# Sequence changes in a nanobody designed against a bacterial condensation domain-containing protein

Target, a bacterial condensation domain-containing protein: MVLRSVSPSADIGSLRMWHVTLTVSGESQPIDHVRQALERLSHAHPFLLEARYGNDRAELRYWEEAEGMDAAVAIASAMWGTNERSSRLPGWDVVGLQVLDRQTYLLHEPLRVLPPEGRIAPF

Starting binder, a 117-residue nanobody (VHH): QLQLVESGGGLVQAGGSLRLSCTASGSTSYMGWFRQGPGKEREFVASIIVLVDETYYVDSVKGRFTISRDNAKNTLYLQMNSLKSEDTAVYYCAAKEIASIHGEVHWGKGTRVTVSS

Structure prediction before any mutation:
């Protein structure tokens, strides 16, 4: 019956960074409405790397801190639901998720250039 | 709570340079510069993601601005060269604190940069 507590002190050595790509989709909306919703989201998530969007879907990219893959996935999976009110895209849900550690991300996409229109741009 | 103090803003002629500083009161995992021009919303300028040692820039400043960090002093810098009138804004430092599962984003009070023709 004994057990040792897990004590994840905020030790910088135990935290890792995970590259997240989160895809959300729902009923088609006017393109300007989607853009405005993503701009509002970016105020709540100022370190968002990139958001690409169309009338019925968006792709968000960012780094997430987490001690392991399971935690990174849990945080990313909940991100959209936590922000539903502020995003103002009712009925849109997560339809895709990629979580990669830093080394794996760099092997697949070693360089990514932000679009000329800034972090938030159409596909 | 994490405190962020910016400095280095001022008035400069187009083509000139300025260096902004931001000192954080504790350890951070992300730091960045944002700016708000007259009548505009705050926009991203540059960021550094400390643990992955990567920097990101908005396209309009790439090649002219350089973000860097002195890890020992928890101080973020923005070297701004070849300044243009459209760079006129209040520049804000932002950071995420390491000490929590997700960390809150904290903002400085801003430092004003004015670029005159």
């Amino acid at each position: 019956m004994v057990l040792r507590s897990v004590s994840p002190s905020a030790d910088i050595g135990s935290l890792r960074m995970w590259h997240v790509t989160l895809t959300v989709s729902g009923e088609s909306q006017p393109i300007d409405h989607v853009r405005q919703a993503l701009e509002r989201l970016s105020h709540a998530h100022p370190f968002l790397l990139e958001a690409r969007y169309g009338n019925d879907r968006a792709e968000l990219r960012y780094w997430e801190e987490a001690e392991g893959m399971d935690a990174a996935v849990a945080i990313a999976s909940a991100m959209w639901g936590t922000n539903e009110r502020s995003s103002r895209l009712p009925g849109w849900d997560v339809v895709g998720l990629q979580v990669l550690d830093r080394q794996t991300y760099l092997l697949h996409e070693p360089l990514r250039v932000l679009p000329p229109e800034g972090r938030i741009a159409p596909f | 709570q994490l405190q962020l103090v910016e400095s280095g803003g001022g008035l400069v002629q187009a083509g000139g340079s300025l260096r902004l500083s931001c000192t954080a009161s504790g350890s951070t995992s992300y730091m960045g510069w944002f700016r708000q021009g007259p009548g505009k919303e705050r926009e991203f300028v540059a960021s550094i993601i400390v643990l992955v040692d990567e920097t990101y820039y908005v396209d309009s400043v790439k090649g002219r601005f350089t973000i860097s960090r002195d890890n020992a002093k928890n101080t973020l810098y923005l070297q701004m060269n070849s300044l243009k009138s459209e760079d006129t804004a209040v520049y804000y430092c932002a950071a995420k604190e390491i000490a929590s599962i997700h960390g809150e984003v904290h903002w400085g009070k801003g430092t004003r940069v004015t670029v005159s023709s």

The target site comprised strands bearing Met17, Leu49, Trp63 and Glu65, a loop bearing Pro46 and Phe47, and helical Arg102. The nanobody met it with its three CDR loops and adjoining framework. Numbering is sequential along each chain, without an antibody scheme.

All structures and binding effects were computed, so they are plausible estimates rather than measurements. Each step was compared with the parent sequence, the best design up to that point.

## Met31Phe/Gly32Met

Binder Met31 and Gly32, at the end of CDR1, only grazed target Phe47. The variant came out behind in the prediction. Met32 rested on target Pro46 and Phe47, while Phe31 found no stable partner. The binder shifted and its Ser47 left Phe47, suggesting that added bulk displaced existing packing.

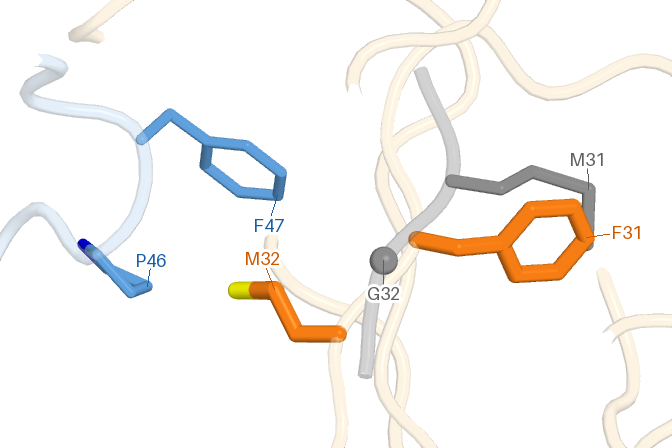
Met31Phe/Gly32Met is shown near target Pro46 and Phe47, with old side chains gray, new ones orange and target residues blue. The close-ups each come from a single predicted structure, whose polar contacts are dashed; the text follows the consensus of the predictions, so the two can differ.

## Gly32Met/Ile49Phe/Ala99Trp

Binder Gly32 lay near target Phe47, Ile49 touched target Trp63, and Ala99 in CDR3 had no consistent contact. Enlarging all three was expected to reduce affinity sharply. No reliable complex emerged, possibly because the interface lacked room.

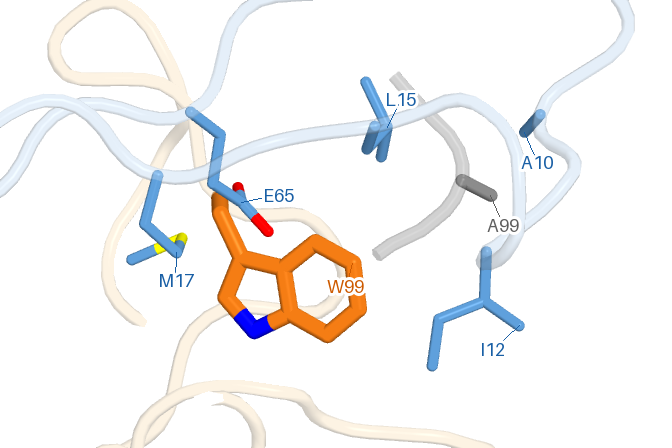
Ala99Trp is overlaid on the earlier pose near target Leu15, Met17 and Glu65.

## Ser47Lys/Ile98Leu

Framework Ser47 touched target Phe47, and Ile98 in CDR3 touched target Ile12. This pair fell far behind in the prediction. The binder could not be placed with confidence. A long, charged lysine may suit the aromatic patch poorly, although it was not tested alone.

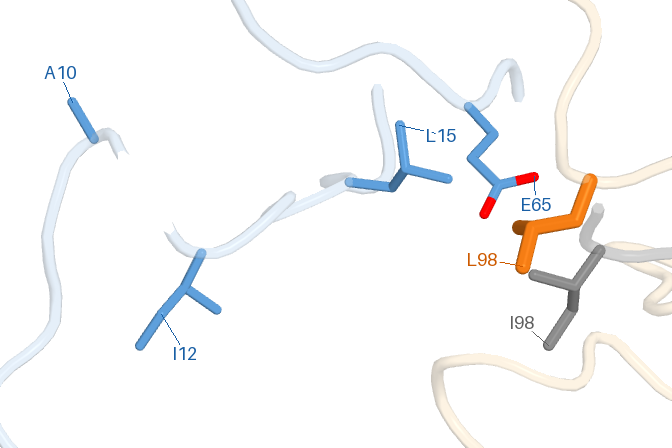
Ile98Leu appears beside target Ile12, Leu15 and Glu65.

## Tyr30Thr/Ile49Val

Tyr30 in CDR1 contacted target Met17, Phe47 and Trp63 and hydrogen-bonded to the Trp63 backbone; binder Ile49 also touched Trp63. The variant came out ahead in the prediction and became the parent sequence. Thr30 retained only Phe47, and Val49 stayed against Trp63. These reduced contacts did not explain the gain.

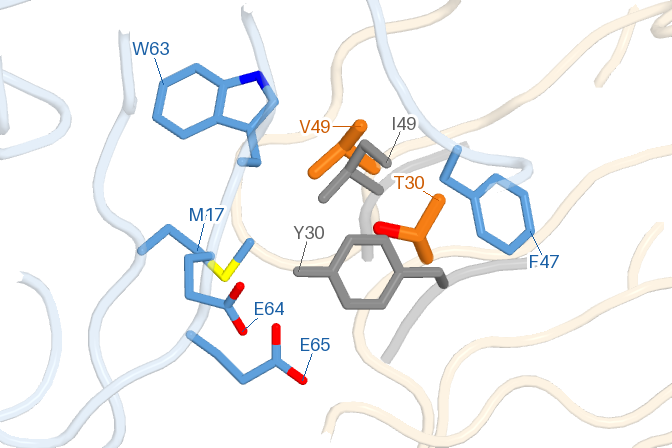
Tyr30Thr/Ile49Val is shown with target Met17, Phe47 and Trp63.

## Val52Glu/Ser100Tyr/Ile101Tyr

Val52 in CDR2 lay against target Met17, Trp63 and Arg102, while binder Ser100 and Ile101 brushed target Glu65 and Ile75, respectively. The changes were expected to reduce affinity. Glu52 formed a salt bridge with Arg102, but the pose shifted and neither tyrosine made firm contact. The charge pair perhaps failed to offset lost packing on Met17 and Trp63.

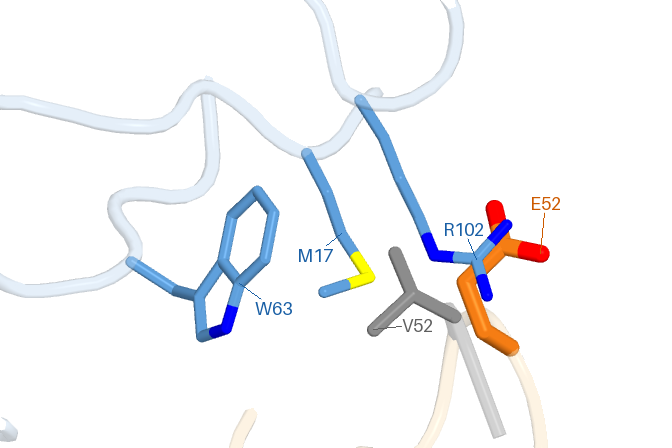
Val52Glu is drawn with target Met17, Trp63 and Arg102.

## Ser29Arg/Tyr56Ala/Val105Tyr

Binder Ser29 hydrogen-bonded to target Glu65, Tyr56 engaged target Leu49 and Trp63, and Val105 covered target Pro46 and Phe47. The prediction put this variant far behind, with no dependable binding position. Removing the Tyr56 ring and its hydrogen bond while enlarging the other two residues may have disrupted several patches at once.

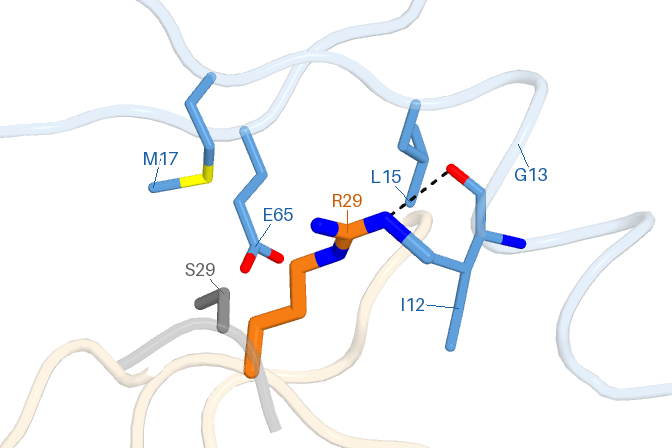
Ser29Arg appears near target Leu15, Met17 and Glu65.

## Ser47Val/Val105Met

Binder Ser47 and Val105 both touched target Phe47, with Val105 also reaching Pro46. A large reduction in affinity was expected. The complex was left undefined, suggesting that even nonpolar additions could crowd this target loop.

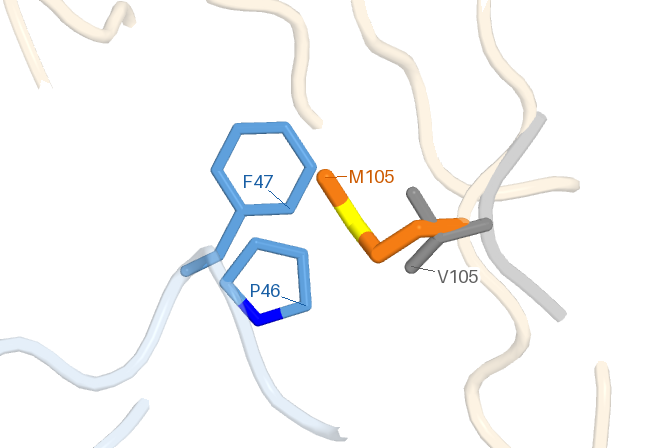
Val105Met is overlaid on the earlier pose beside target Pro46 and Phe47.

## Gly32His/Val52Tyr

Binder Gly32 scarcely reached target Phe47, whereas Val52 contacted target Met17, Trp63 and Arg102. The pair came out far behind in the prediction. His32 met target Pro46 and Phe47, and Tyr52 kept Met17 and Arg102, but in a different binding pose. As in earlier steps, a side chain at position 32 may have obstructed close approach.

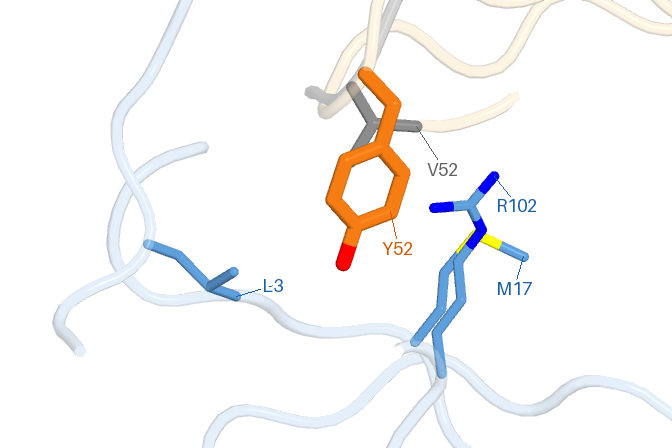
Val52Tyr is shown near target Met17 and Arg102, with the old binder laid onto the new pose.

## Thr30Tyr/Leu51Arg/Ile98Leu

Binder Thr30, Leu51 and Ile98 touched target Phe47, Met17 and Leu15, respectively. The combination was expected to enhance affinity and was carried forward. Arg51 formed a salt bridge with target Glu65 and a hydrogen bond to the Leu15 backbone. Tyr30 regained its bond to target Trp63, and Leu98 contacted target Ile12 and Leu15. The pose shifted, pairing the backbones of binder Ala99 and target Glu65. This polar network plausibly helped, though no single change could be credited.

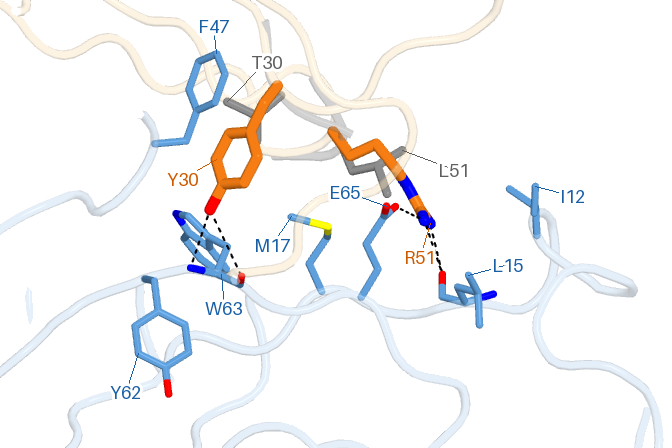
Leu51Arg and Thr30Tyr are drawn with target Leu15, Phe47, Trp63 and Glu65.

## Ser29Phe/Tyr30Met/Ser100Tyr

Binder Ser29, Tyr30 and Ser100 hydrogen-bonded to target Glu65, Trp63 and Glu64, respectively. Their replacement left the design far behind in the prediction. Phe29 gained packing on target Met17 and Trp63, Met30 kept target Phe47, and Tyr100 reached target Ile75. However, binder Ala99 lost its bonds to Glu65. The added packing apparently could not replace the lost hydrogen bonds.

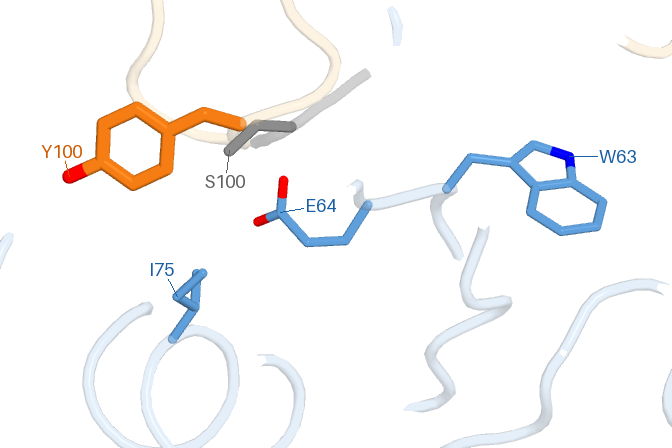
Ser100Tyr appears with target Trp63, Glu64 and Ile75.

## Val52Tyr/His102Asn

Binder Val52 touched target Met17, Trp63 and Arg102, while His102 in CDR3 lay against target Ile75, Ala78 and Met79. This variant came out ahead in the prediction, giving a new parent sequence. Tyr52 contacted Met17 and Arg102, Asn102 only skimmed Ile75, and binder Glu54 gained a salt bridge with target Arg102. Binder positions 30 and 49 lost interactions with Trp63. An aromatic ring suits methionine and arginine neighbours, which may have helped, and the earlier setback with Tyr52 may have reflected its partner, Gly32His.

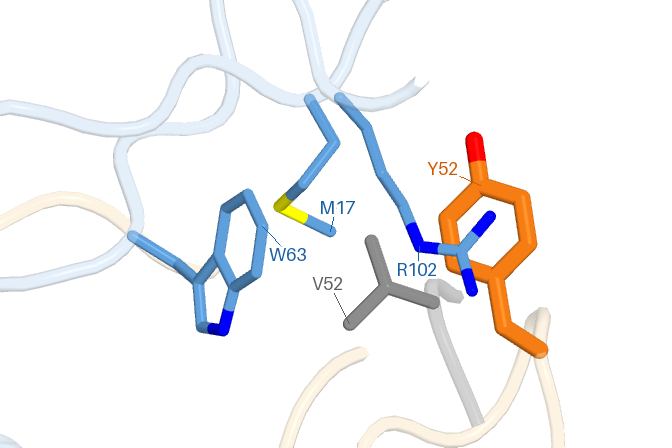
Val52Tyr is shown with target Met17, Trp63 and Arg102.

## Tyr30Val/Ile101Leu

Binder Tyr30 touched target Phe47. Ile101 sat among target His45, Tyr62 and Met79, its backbone bonded to His45 and Glu64. Predicted affinity was essentially unchanged, and the parent sequence was kept. Both replacements preserved these contacts, with Leu101 also reaching target Arg85, so they seemed to fill the same roles.

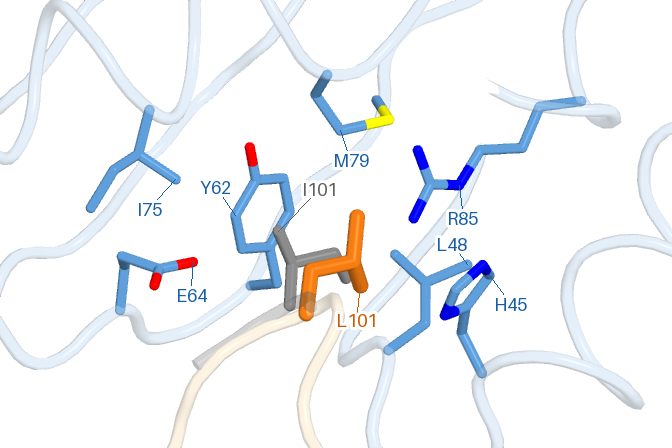
Ile101Leu is drawn among target His45, Tyr62, Met79 and Arg85.

## Leu98Ile/Ala99Ser

Binder Leu98 touched target Leu15, while Ala99 contacted target Met17 and paired with the Glu65 backbone. These changes were expected to reduce affinity greatly. No trustworthy pose was obtained. Branching near the backbone at 98 or a hydroxyl at 99 may have unsettled this closely fitted stretch.

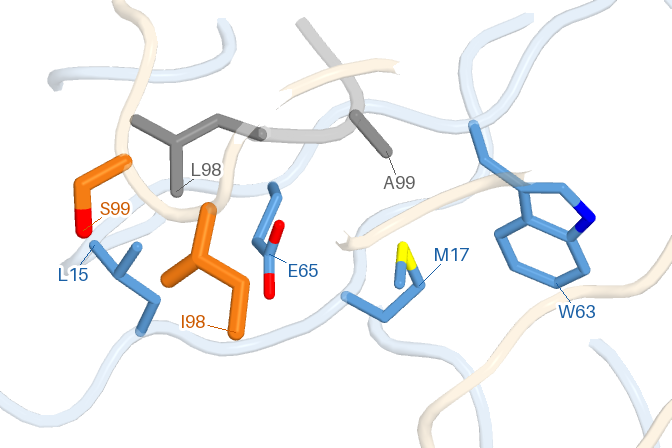
Leu98Ile/Ala99Ser is overlaid on the earlier pose near target Leu15, Met17 and Glu65.

## Tyr30Arg/Tyr52Val

Binder Tyr30 rested on target Phe47, and Tyr52 on target Met17 and Arg102. In the prediction, the variant finished far behind. Both replacements kept those partners, and Arg30 added a hydrogen bond to target Trp63 and a salt bridge with target Glu65. Yet the binder shifted and Ala99 lost its hold on Met17 and Glu65, which probably outweighed the additions.

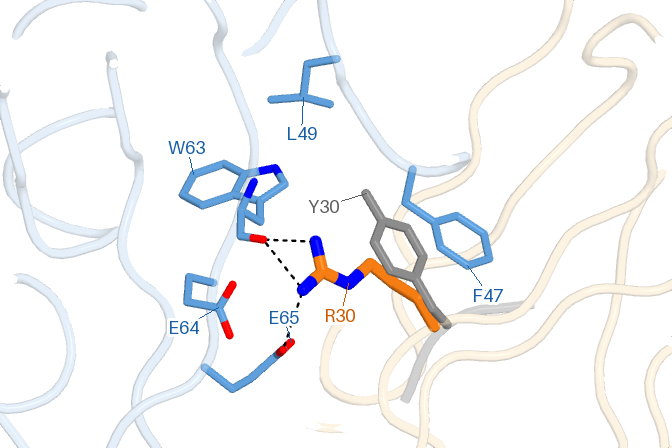
Tyr30Arg appears beside target Phe47, Trp63 and Glu65.

## Tyr56Trp/Lys96Leu

Binder Tyr56 contacted target Leu49 and Leu114 and hydrogen-bonded to Trp63; Lys96 touched target Phe47. The variant was about level in the prediction and was not adopted. Trp56 lost the hydrogen bond but added target Arg112 and Val113, perhaps an even trade. Leu96 kept Phe47, suggesting that this contact needed no charge.

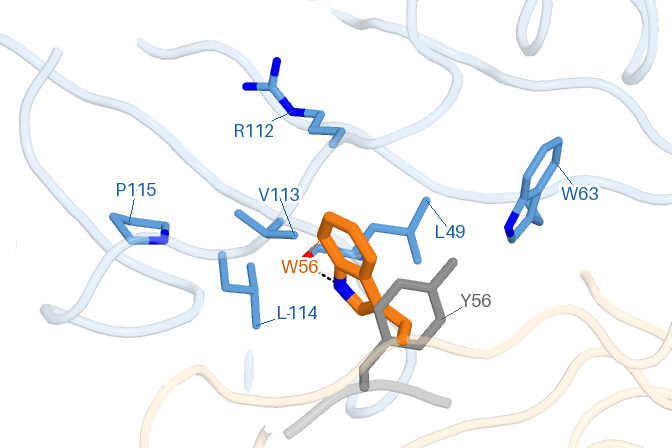
Tyr56Trp is shown with target Leu49, Trp63, Arg112, Val113 and Leu114.

## Ala99Met/Ile101Met

Binder Ala99 lay against target Met17, and Ile101 against target His45, Tyr62 and Met79. Affinity was expected to be much reduced. Both methionines kept the backbone bonds and gained contacts, including target Trp63 for Met99 and target Leu48 for Met101. The pose shifted, possibly through crowding, but the contacts themselves did not account for the loss.

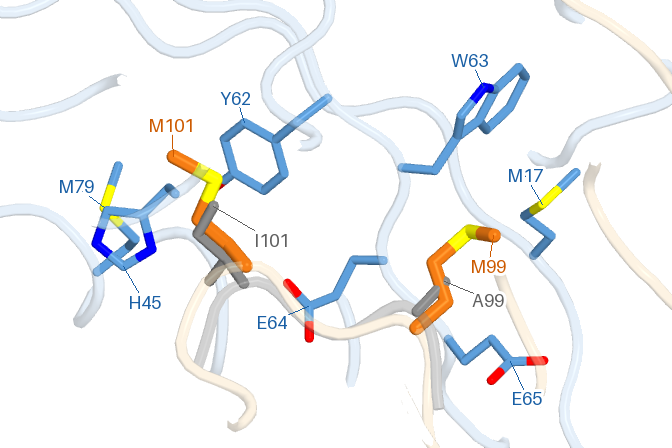
Ala99Met/Ile101Met is drawn with target Met17, His45, Tyr62 and Glu65.

## Tyr30Ile/Ala99Gly

Binder Tyr30 contacted target Phe47, and Ala99 engaged target Met17 and Glu65. This step came out far behind in the prediction. In a shifted pose, Ile30 added Met17, but Gly99 lost that contact and the backbone pairing, keeping another bond to Glu65. Binder Ser100 and Ile101 also lost hydrogen bonds. Glycine's flexibility may have loosened CDR3.

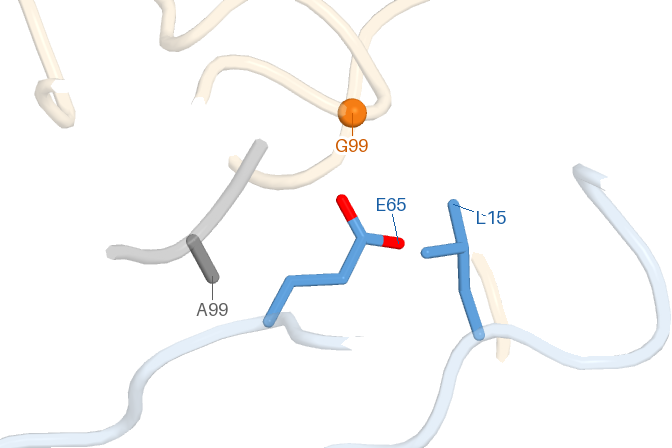
Ala99Gly is shown near target Leu15 and Glu65, with the old binder laid onto the new pose.

## Ile101Val/Val105Ser

Binder Ile101 nestled against target His45, Tyr62 and Met79, while Val105 touched target Pro46. Shortening both was expected to reduce affinity severely. The binder had no well-defined position, perhaps because two patches lost nonpolar contact together.

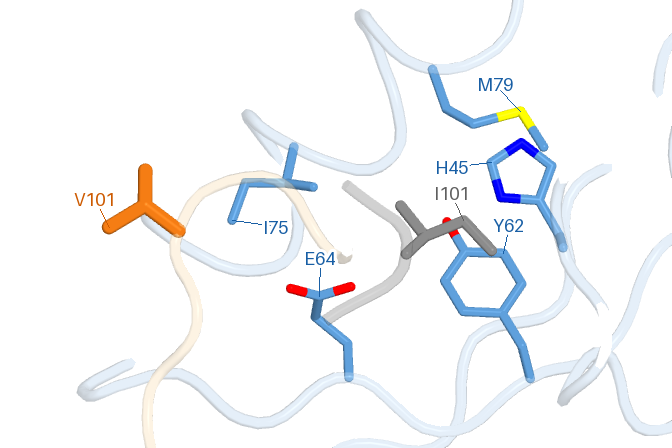
Ile101Val is overlaid on the earlier pose among target His45, Tyr62 and Met79.

## Val49Tyr/Tyr52Asp/Ile101Gln

Binder Val49 lightly touched target Met17 and Trp63, Tyr52 contacted target Met17 and Arg102, and Ile101 occupied the pocket by target Tyr62. The prediction placed this variant far behind, without a credible complex. Polar groups at 52 and 101, or bulk at 49, could have been responsible.

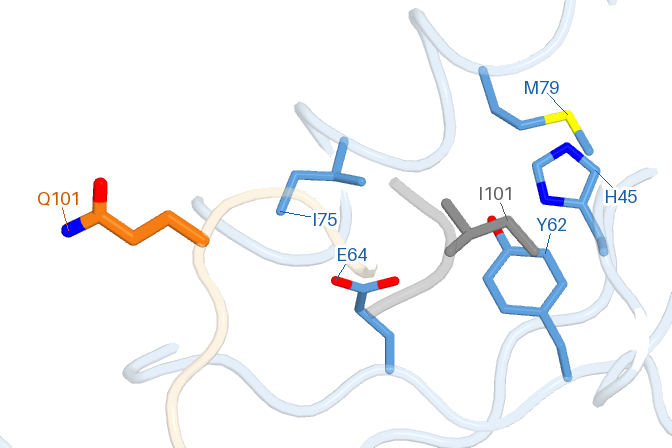
Ile101Gln is overlaid on the earlier pose near target His45, Tyr62 and Met79.

## Ile49Val/Leu51Arg/Val52Tyr/Ile98Leu/His102Asn

The best design overall carried these five changes: QLQLVESGGGLVQAGGSLRLSCTASGSTSYMGWFRQGPGKEREFVASIVVRYDETYYVDSVKGRFTISRDNAKNTLYLQMNSLKSEDTAVYYCAAKELASINGEVHWGKGTRVTVSS

It came out far ahead of the starting binder in the prediction, with a confidently modelled interface. Position 30 had returned to tyrosine.

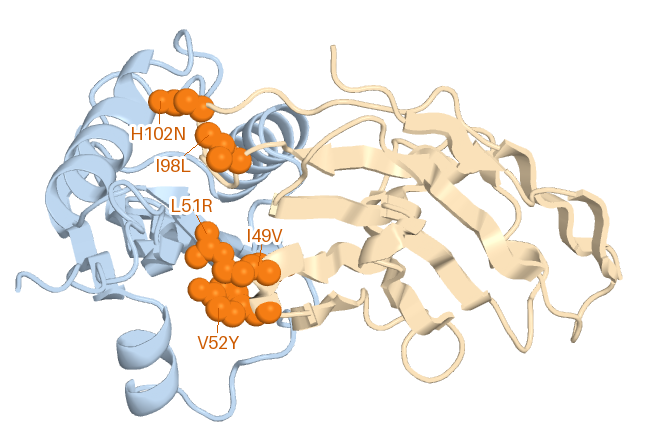
The final complex is shown with the target pale blue, the binder pale orange and side chains differing from the start as orange spheres.

## What the predictions favored

Because changes were always combined, preferences at single positions remained inferences. The predictions favored a CDR3 whose backbone bonded to target His45, Glu64 and Glu65. It carried Leu98 against target Leu15, a small alanine at 99 against target Met17, Ser100 bonded to Glu64, and isoleucine or leucine at 101 among target His45, Tyr62 and Met79. In CDR2, they favored complementary charges, with Arg51 facing target Glu65 and Glu54 facing target Arg102, alongside aromatic residues at 52 and 56.

Around target Pro46 and Phe47, the favored binder kept compact Gly32, Ser47 and Val105, supported by aromatic Phe34 and Trp107. Binder position 30 tolerated valine, and 96 tolerated leucine.

The predictions disfavored combinations that enlarged binder positions 32, 47 or 105, replaced Ala99, or made 101 smaller or polar. Extra packing or a new salt bridge was a poor guide to predicted affinity, especially when the CDR3 backbone pairing was lost.